# Fitting a nanobody to a guanylate cyclase domain

A threonine on one of the target's helices sits in the middle of this site, where a nanobody's CDR3 loop and framework both touch it. The target is a guanylate cyclase domain-containing protein. All structures and binding effects here are computed rather than measured, and may be mistaken.

Target: MNVNDGTIDAVYELVVGVDVRKSSAYDDRGKVRMRRQLYTVLNRAFGLAGVPATAVHQEDRGDGVLATIASSVPPSRIVGVWLTEVHEQLRQENENAELPLGLRIGLHVGPVTHDAKGVSGHAVDLACRLTDADAGRHLLERERADLVVVVSDSLYREVVRHGGRFVDPGHYAPARLALKDDEVPAWLRLPGRPRPEALTPAAPAAPGGPDRPDAPEDPPAPIPGPVAPPVAPGGISFGEIQVDGDLSVNQGNTYRAPVHIGRTVKGGHRA

Starting nanobody: QVQLQESGGGLVQAGGSLRLSCAASGNTSNLNNMGWYRQAPGKEREFVAAIYQFDHTEYADSVKGRFTISRDNAKNTVYLQMNSLKPEDTAVYYCASGADRYWGQGTQVTVSS

A model of the two together, with the target as the first chain:
Amino acid sequence: MNVNDGTIDAVYELVVGVDVRKSSAYDDRGKVRMRRQLYTVLNRAFGLAGVPATAVHQEDRGDGVLATIASSVPPSRIVGVWLTEVHEQLRQENENAELPLGLRIGLHVGPVTHDAKGVSGHAVDLACRLTDADAGRHLLERERADLVVVVSDSLYREVVRHGGRFVDPGHYAPARLALKDDEVPAWLRLPGRPRPEALTPAAPAAPGGPDRPDAPEDPPAPIPGPVAPPVAPGGISFGEIQVDGDLSVNQGNTYRAPVHIGRTVKGGHRA
Amino acid sequence: QVQLQESGGGLVQAGGSLRLSCAASGNTSNLNNMGWYRQAPGKEREFVAAIYQFDHTEYADSVKGRFTISRDNAKNTVYLQMNSLKPEDTAVYYCASGADRYWGQGTQVTVSS
């Protein structure tokens, strides 16, 4: 038996799912241009975040991208500088666009298997489902935004919650997402905007029949697991902090930190 | 199960040119981002250039304007055109891909004054 079949070994990587809003609205030539714009936005952001191209594995999905990021890249770099640059690059691409590009991004860190067919594993499945979640679609549409980010609960707890350069946990709203047969916690963010308010379905939230037996409790505030409590329906100050001139971005901070390139991890260096 | 093979290294006079090639073989159907690193004796390995799918490129400041990376997707091959070579460019050049999982064996470039 050939030990090289060890291709089943999983490695912890950050998984990035990216889907394009309403891709069916593009005609054939528009899809070619849309795909080029999509990769331009993502890849410029990687460069500006100091993430070398070789540390990024990307699989084309037609109307989206599935990527994994080498474990040598700190996940905080992706949820921080990279997301900020994706938003900025997307804004620039959309300024004169006839059909503005809209993106949903799902993020999760977990075990990823690389084999002859590409990447696979539960971490990939979860990232893809976060990317496709209805909560993200509704938030993108309701807020008339061009970028929404859905982060797994584990990535939020282990990385986002601790803060850091361009990482503000106060910009994320909790949500419980219906994914296949289950309901999982996740966190939603609209880059460039304050923390999203609680999601309200466009249609009445029919609770699937009479499964609301708790009506006689306290006046039903939208507390039982809503995405975002209406803590400050117009007074939240996160947006102020985000645009404050004290941010390093306004002080000429370049996102091209060489540290990820300068790592001397000898993974492929077999001279 | 991807193999990367560099070629095109050698000895060249300062001011000269070389073209490196990195050919990918094996299951390359999803091989999209490729790049070059170099390591001089006694120094840490450093980034040189990379190319994304759809031809977006990146260069280290030390090589901008002198080096050009390109690819031929039909051949699964990436090229590094190195012009105006300097002794400081002397190094072993490595090709890398796949979120840094796949590395070539390296090709020596020596630039003499």

Numbering is sequential along each chain, not an antibody scheme. Mutations are always in the nanobody, and each mutant is compared with the working design, the best so far.

## The loops around target T54

What should we expect from Y52N with D100G? Binder Y52 lies against target N43, F46 and A53, while binder D100 hydrogen-bonds to target T54.

Prediction: much weaker binding. No reliable pose emerges. Both side chains shrink, so either loss could be responsible.

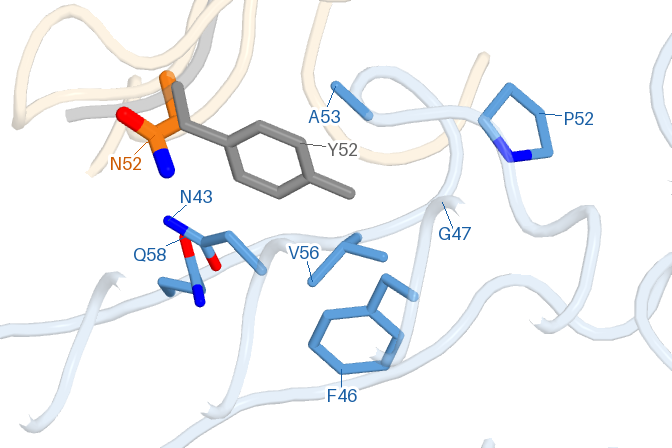
Y52N on the earlier pose near target N43, F46 and A53, with the old side chain gray, the new one orange and target residues blue. These views use one predicted model apiece and draw its polar contacts as dashes; the text counts only contacts that most of the models share.

Does R101S improve binding? In CDR3, R101 forms a salt bridge with target E13 and rests on target H114.

Prediction: no, it makes binding far worse. The model cannot place the binder confidently, probably because serine lacks arginine's reach and charge.

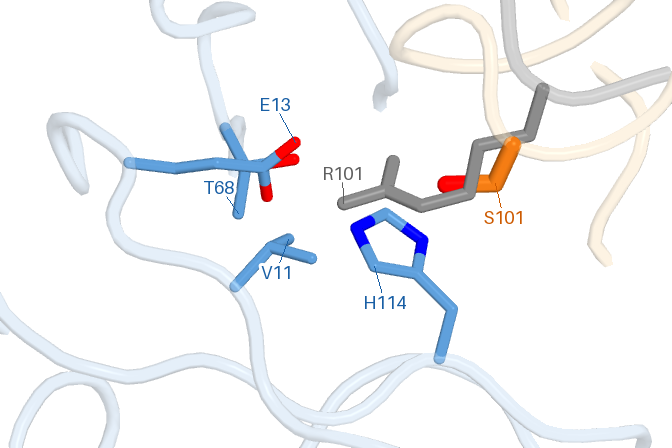
R101S beside target E13 and H114.

Would N33G with F54W help or hurt? Binder N33 hydrogen-bonds to target Q58 and the backbone of target A53 and V56. Binder F54 leans on target Y39.

Prediction: hurt, badly. The pose is uncertain. Glycine cannot make side-chain hydrogen bonds, though tryptophan's bulk may also matter.

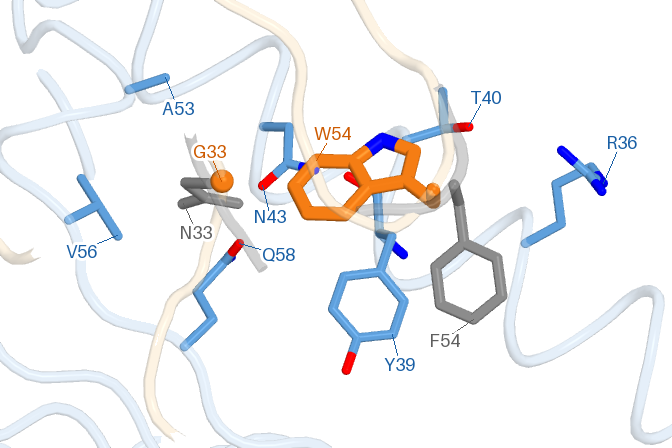
F54W and N33G on the earlier pose near target Y39, V56 and Q58.

Should we anticipate weaker binding from N33K with Y52L? These replace the same asparagine and tyrosine, which both touch target A53.

Prediction: yes, far weaker. No convincing complex forms. Lysine may be too long for asparagine's bonding pattern, but leucine's share is unknown.

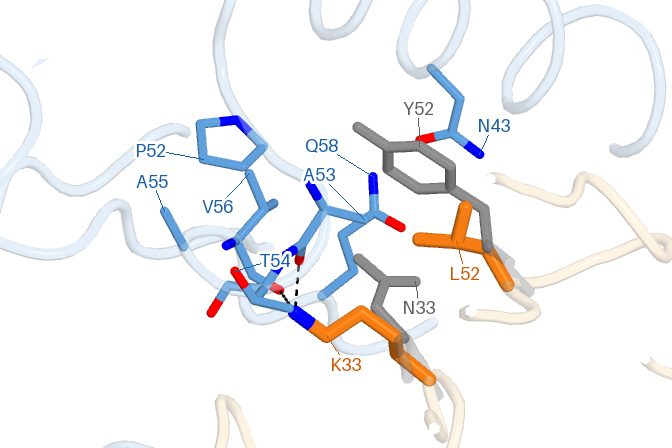
Y52L and N33K near target N43, A53 and Q58.

What is the likely effect of G35H with A96K? Binder G35 grazes target T54, and binder A96 sits against it.

Prediction: severely impaired binding. There is no dependable pose, perhaps because large side chains crowd the threonine.

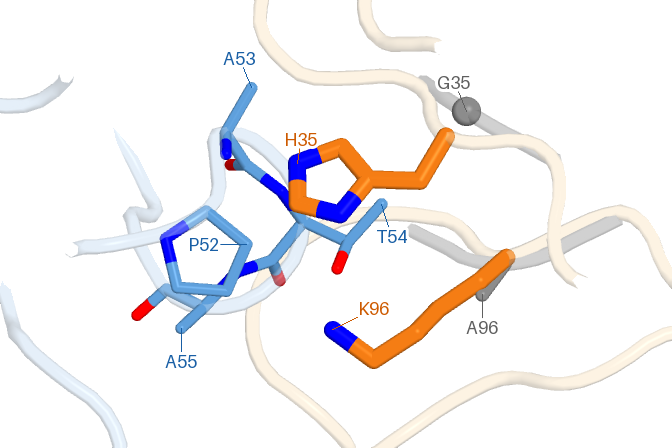
A96K and G35H on the earlier pose around target T54.

## CDR1 and its partner loops

Does N30G with S97D strengthen binding? Binder N30 touches target E59 and hydrogen-bonds to the target K117 backbone. Binder S97 only brushes target T54.

Prediction: no, binding is far worse. The placement is unreliable. A more flexible CDR1 or a new charge near the threonine could be the cause.

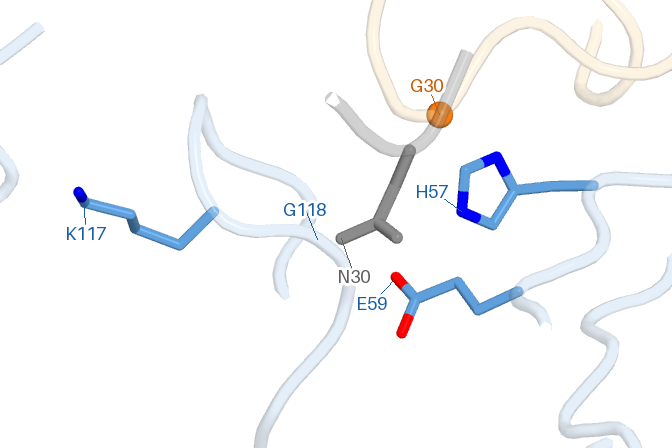
N30G near target E59 and K117.

Would N27S with F54N be better or worse? Binder N27 rests on target A116, and binder F54 on target Y39.

Prediction: better. Both contacts survive, and binder N54 adds a hydrogen bond to target N43. As the pose shifts, binder R101 reaches the target D9 backbone and binder N30 loosens from target E59. A polar side chain plausibly suits target N43, although neither mutation is tested alone. Both enter the working design.

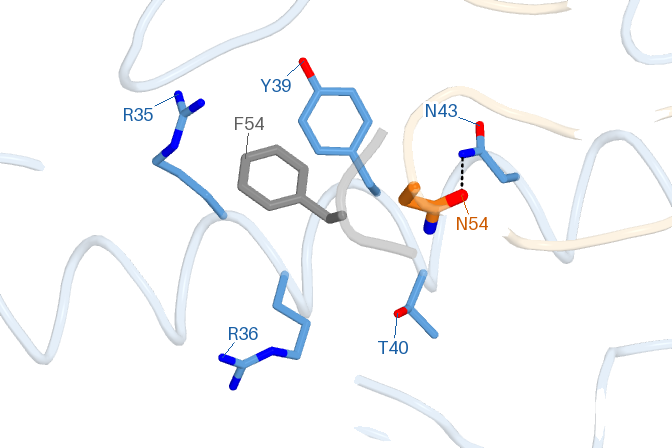
F54N beside target Y39 and N43.

Should N30M with Y52E weaken binding? Binder N30 now only skims the target near K117, while binder Y52 still covers target N43, F46 and A53.

Prediction: no, binding is comparable. Methionine makes no lasting contact. Glutamate hydrogen-bonds to target N43, perhaps offsetting lost packing, including CDR2's on target Y39. The working design stays unchanged.

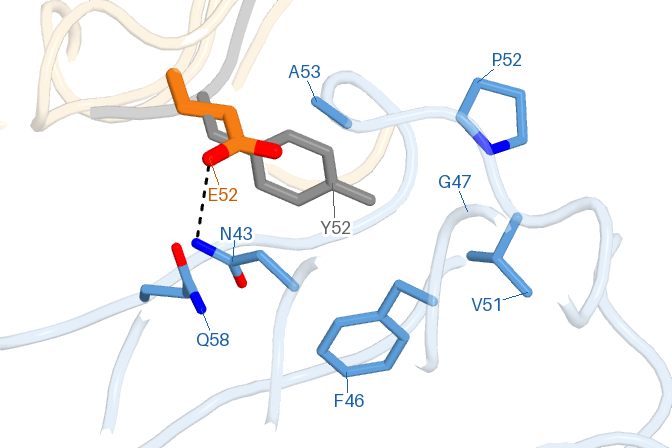
Y52E near target N43, F46 and A53.

## CDR3, CDR2 and the target's helices

What should we expect from D100N? Binder D100 hydrogen-bonds to target T54 through both backbone and side chain, and touches target A55 and A70.

Prediction: weaker binding. Asparagine keeps the hydrogen bonds but loses both alanines. The pose shifts, and binder R101 loses its salt bridge to target E13. Aspartate may help hold CDR3 in position.

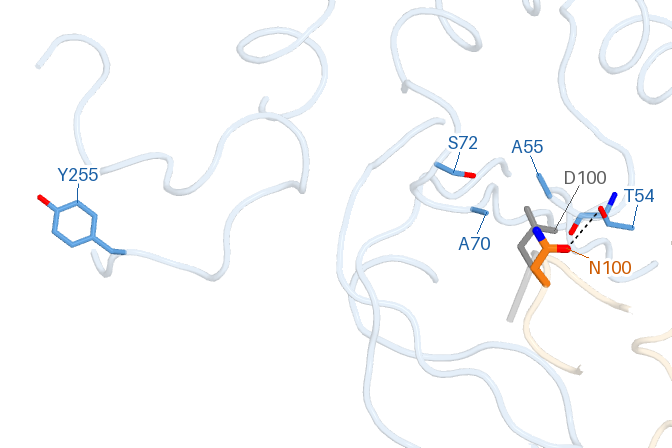
D100N near target T54, A55 and A70.

Does N33L with N54F improve binding? Binder N33 bonds to target A53, V56 and Q58, and binder N54 to target N43.

Prediction: no, it is far worse. No trustworthy pose appears. The starting design tolerates phenylalanine here, so suspicion falls on leucine, whose side chain cannot hydrogen-bond.

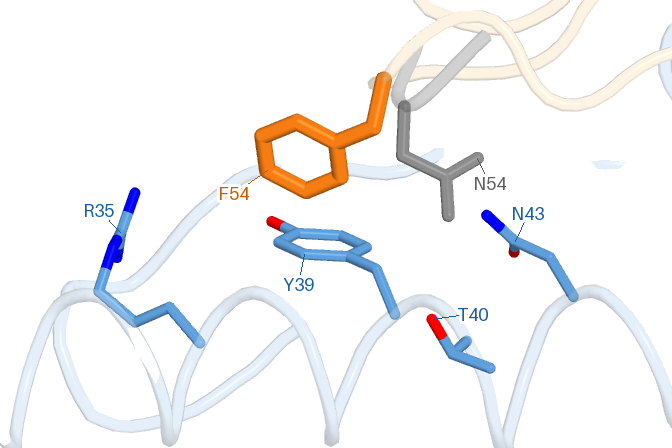
N54F on the earlier pose near target Y39 and N43.

Would A99P help or hurt? Binder A99 makes a backbone-to-backbone hydrogen bond with target T54 and touches target A70.

Prediction: hurt, greatly. Proline settles against target A55, V56, H57 and H114, but the backbone bond disappears, as does binder D100's side-chain bond to target T54. Proline's rigid ring and missing backbone NH probably disrupt the pairing.

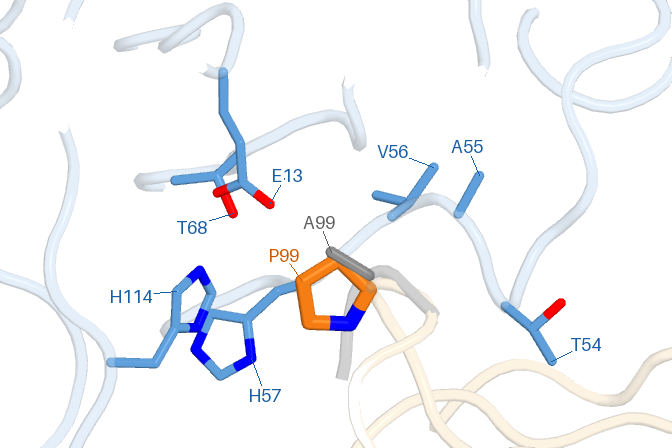
A99P near target T54, H57 and H114.

Should we anticipate weaker binding from G35H with E58I? Binder G35 lies just off target T54, and binder E58 hydrogen-bonds to the target A53 backbone.

Prediction: yes, much weaker. The pose is unresolved. Histidine may crowd the site, and isoleucine cannot preserve that bond.

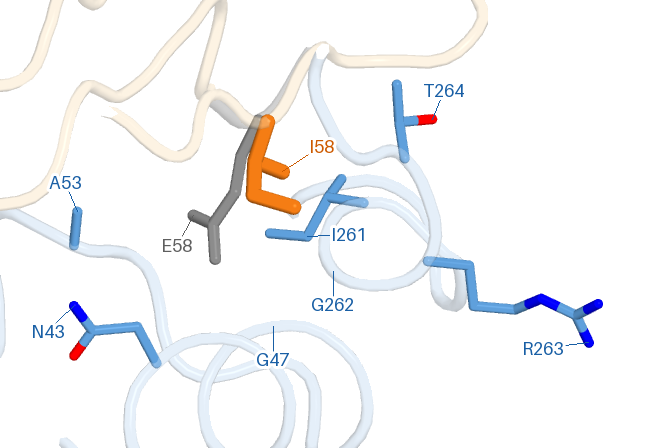
E58I on the earlier pose near target A53.

What is the likely effect of E58Q alone? The binder's glutamate has that same link to target A53.

Prediction: greatly improved binding. Glutamine bonds to the backbone of target V51 and A53 and packs against target P52. In the shifted pose, binder H56 bonds to target N43, while binder Q53 leaves target Y39. The neutral amide can donate hydrogen bonds as well as accept them, which probably suits exposed backbone. E58Q joins the working design.

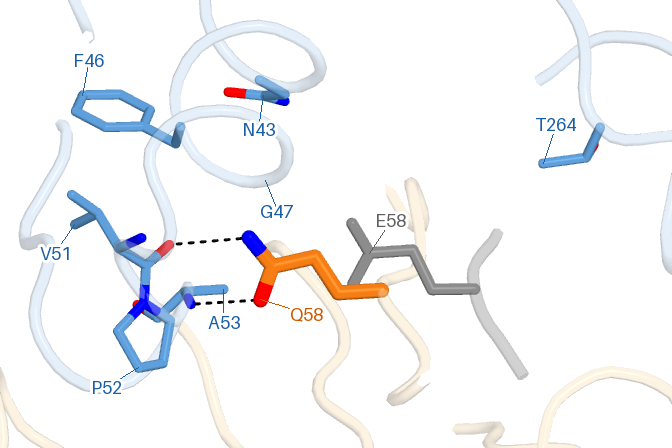
E58Q beside target V51, P52 and A53.

Does G98L with Y102W strengthen binding? Binder G98 hardly meets target T54, and binder Y102 has no consistent contact.

Prediction: no, binding is far worse. The nanobody adopts a different pose, with tryptophan brushing target V265 to G267. The contacts don't explain the drop, though CDR3 may need glycine's flexibility.

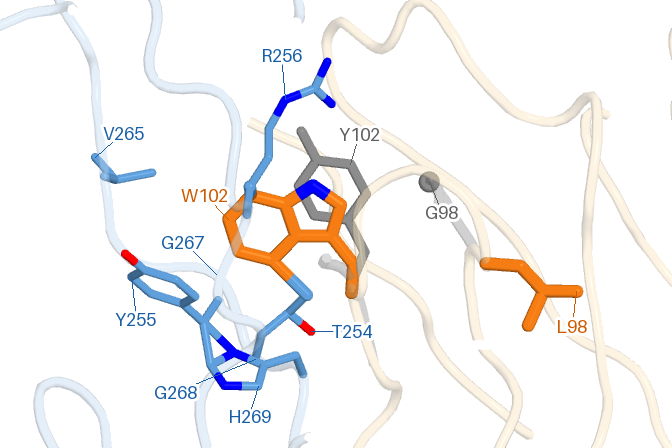
Y102W and G98L near target V265 and G267, with the old binder laid onto the new pose.

## The CDR2 and CDR1 flanks

Would Y52W with H56I be better or worse? Binder Y52 covers target N43, F46, A53 and Q58. Binder H56 touches target T40 and bonds to target N43.

Prediction: better. Tryptophan also reaches target V56, and isoleucine rests on target N43. CDR2 gains contacts with target Y39 as CDR1 loses some elsewhere. The larger ring may fill this largely nonpolar patch better, but the pair shares the credit. Both are kept.

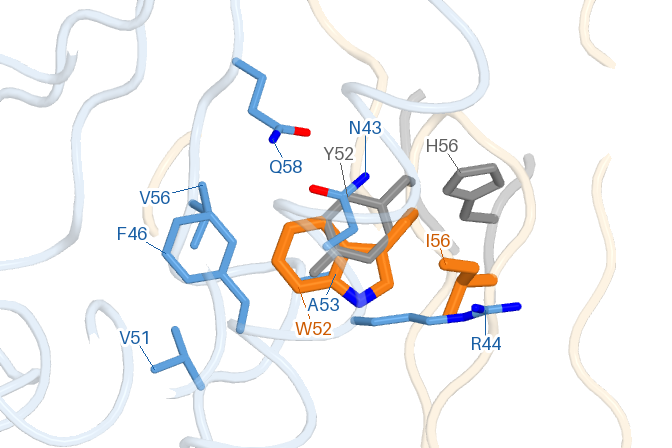
Y52W and H56I near target N43, F46 and V56.

Should S29R with N30Y weaken binding? Binder S29 has no stable contact, and binder N30 only skirts target H57 and the loop around K117.

Prediction: no, binding is comparable. Arginine forms a salt bridge with target E59, and tyrosine packs on target H57 and H114 and bonds to nearby backbone. Binder D100 loses its packing on target T54, which may cancel those gains. Neither mutation is kept.

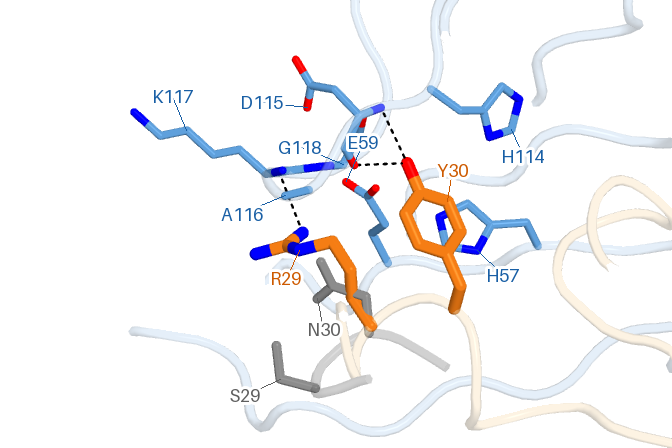
N30Y and S29R near target H57, E59 and H114, with the old binder laid onto the new pose.

## What this target wants

The best design carries N27S, Y52W, F54N, H56I and E58Q. It has a confidently modelled interface and is predicted to bind far better than the start.

Final nanobody: QVQLQESGGGLVQAGGSLRLSCAASGSTSNLNNMGWYRQAPGKEREFVAAIWQNDITQYADSVKGRFTISRDNAKNTVYLQMNSLKPEDTAVYYCASGADRYWGQGTQVTVSS

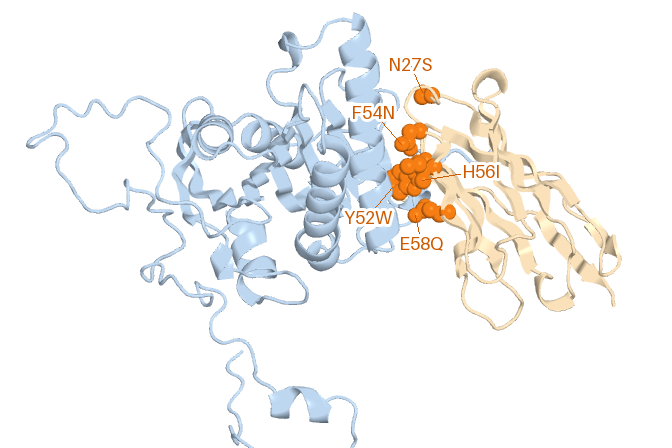
The final complex, target pale blue and binder pale orange, with changed side chains as orange spheres.

The predictions favor preserving the grip on target T54, made by binder Y37, A96, A99 and D100, and keeping binder R101 to pair with target E13. They also favor amides: binder Q58 for the target's V51 and A53 backbone, binder N54 for target N43, and binder N33 for target V56 and Q58. Tryptophan at binder 52 appears to suit the patch around target F46, alongside isoleucine at binder 56. Of these CDR2 preferences, only glutamine is tested alone.

The predictions argue against proline at binder 99, asparagine at 100 and serine at 101. With less certainty, since the mutations come in pairs, they discourage replacing binder N33 or adding bulk at binder 35, 96 and 98. Extra CDR1 contacts bring no predicted gain when packing on target T54 slips.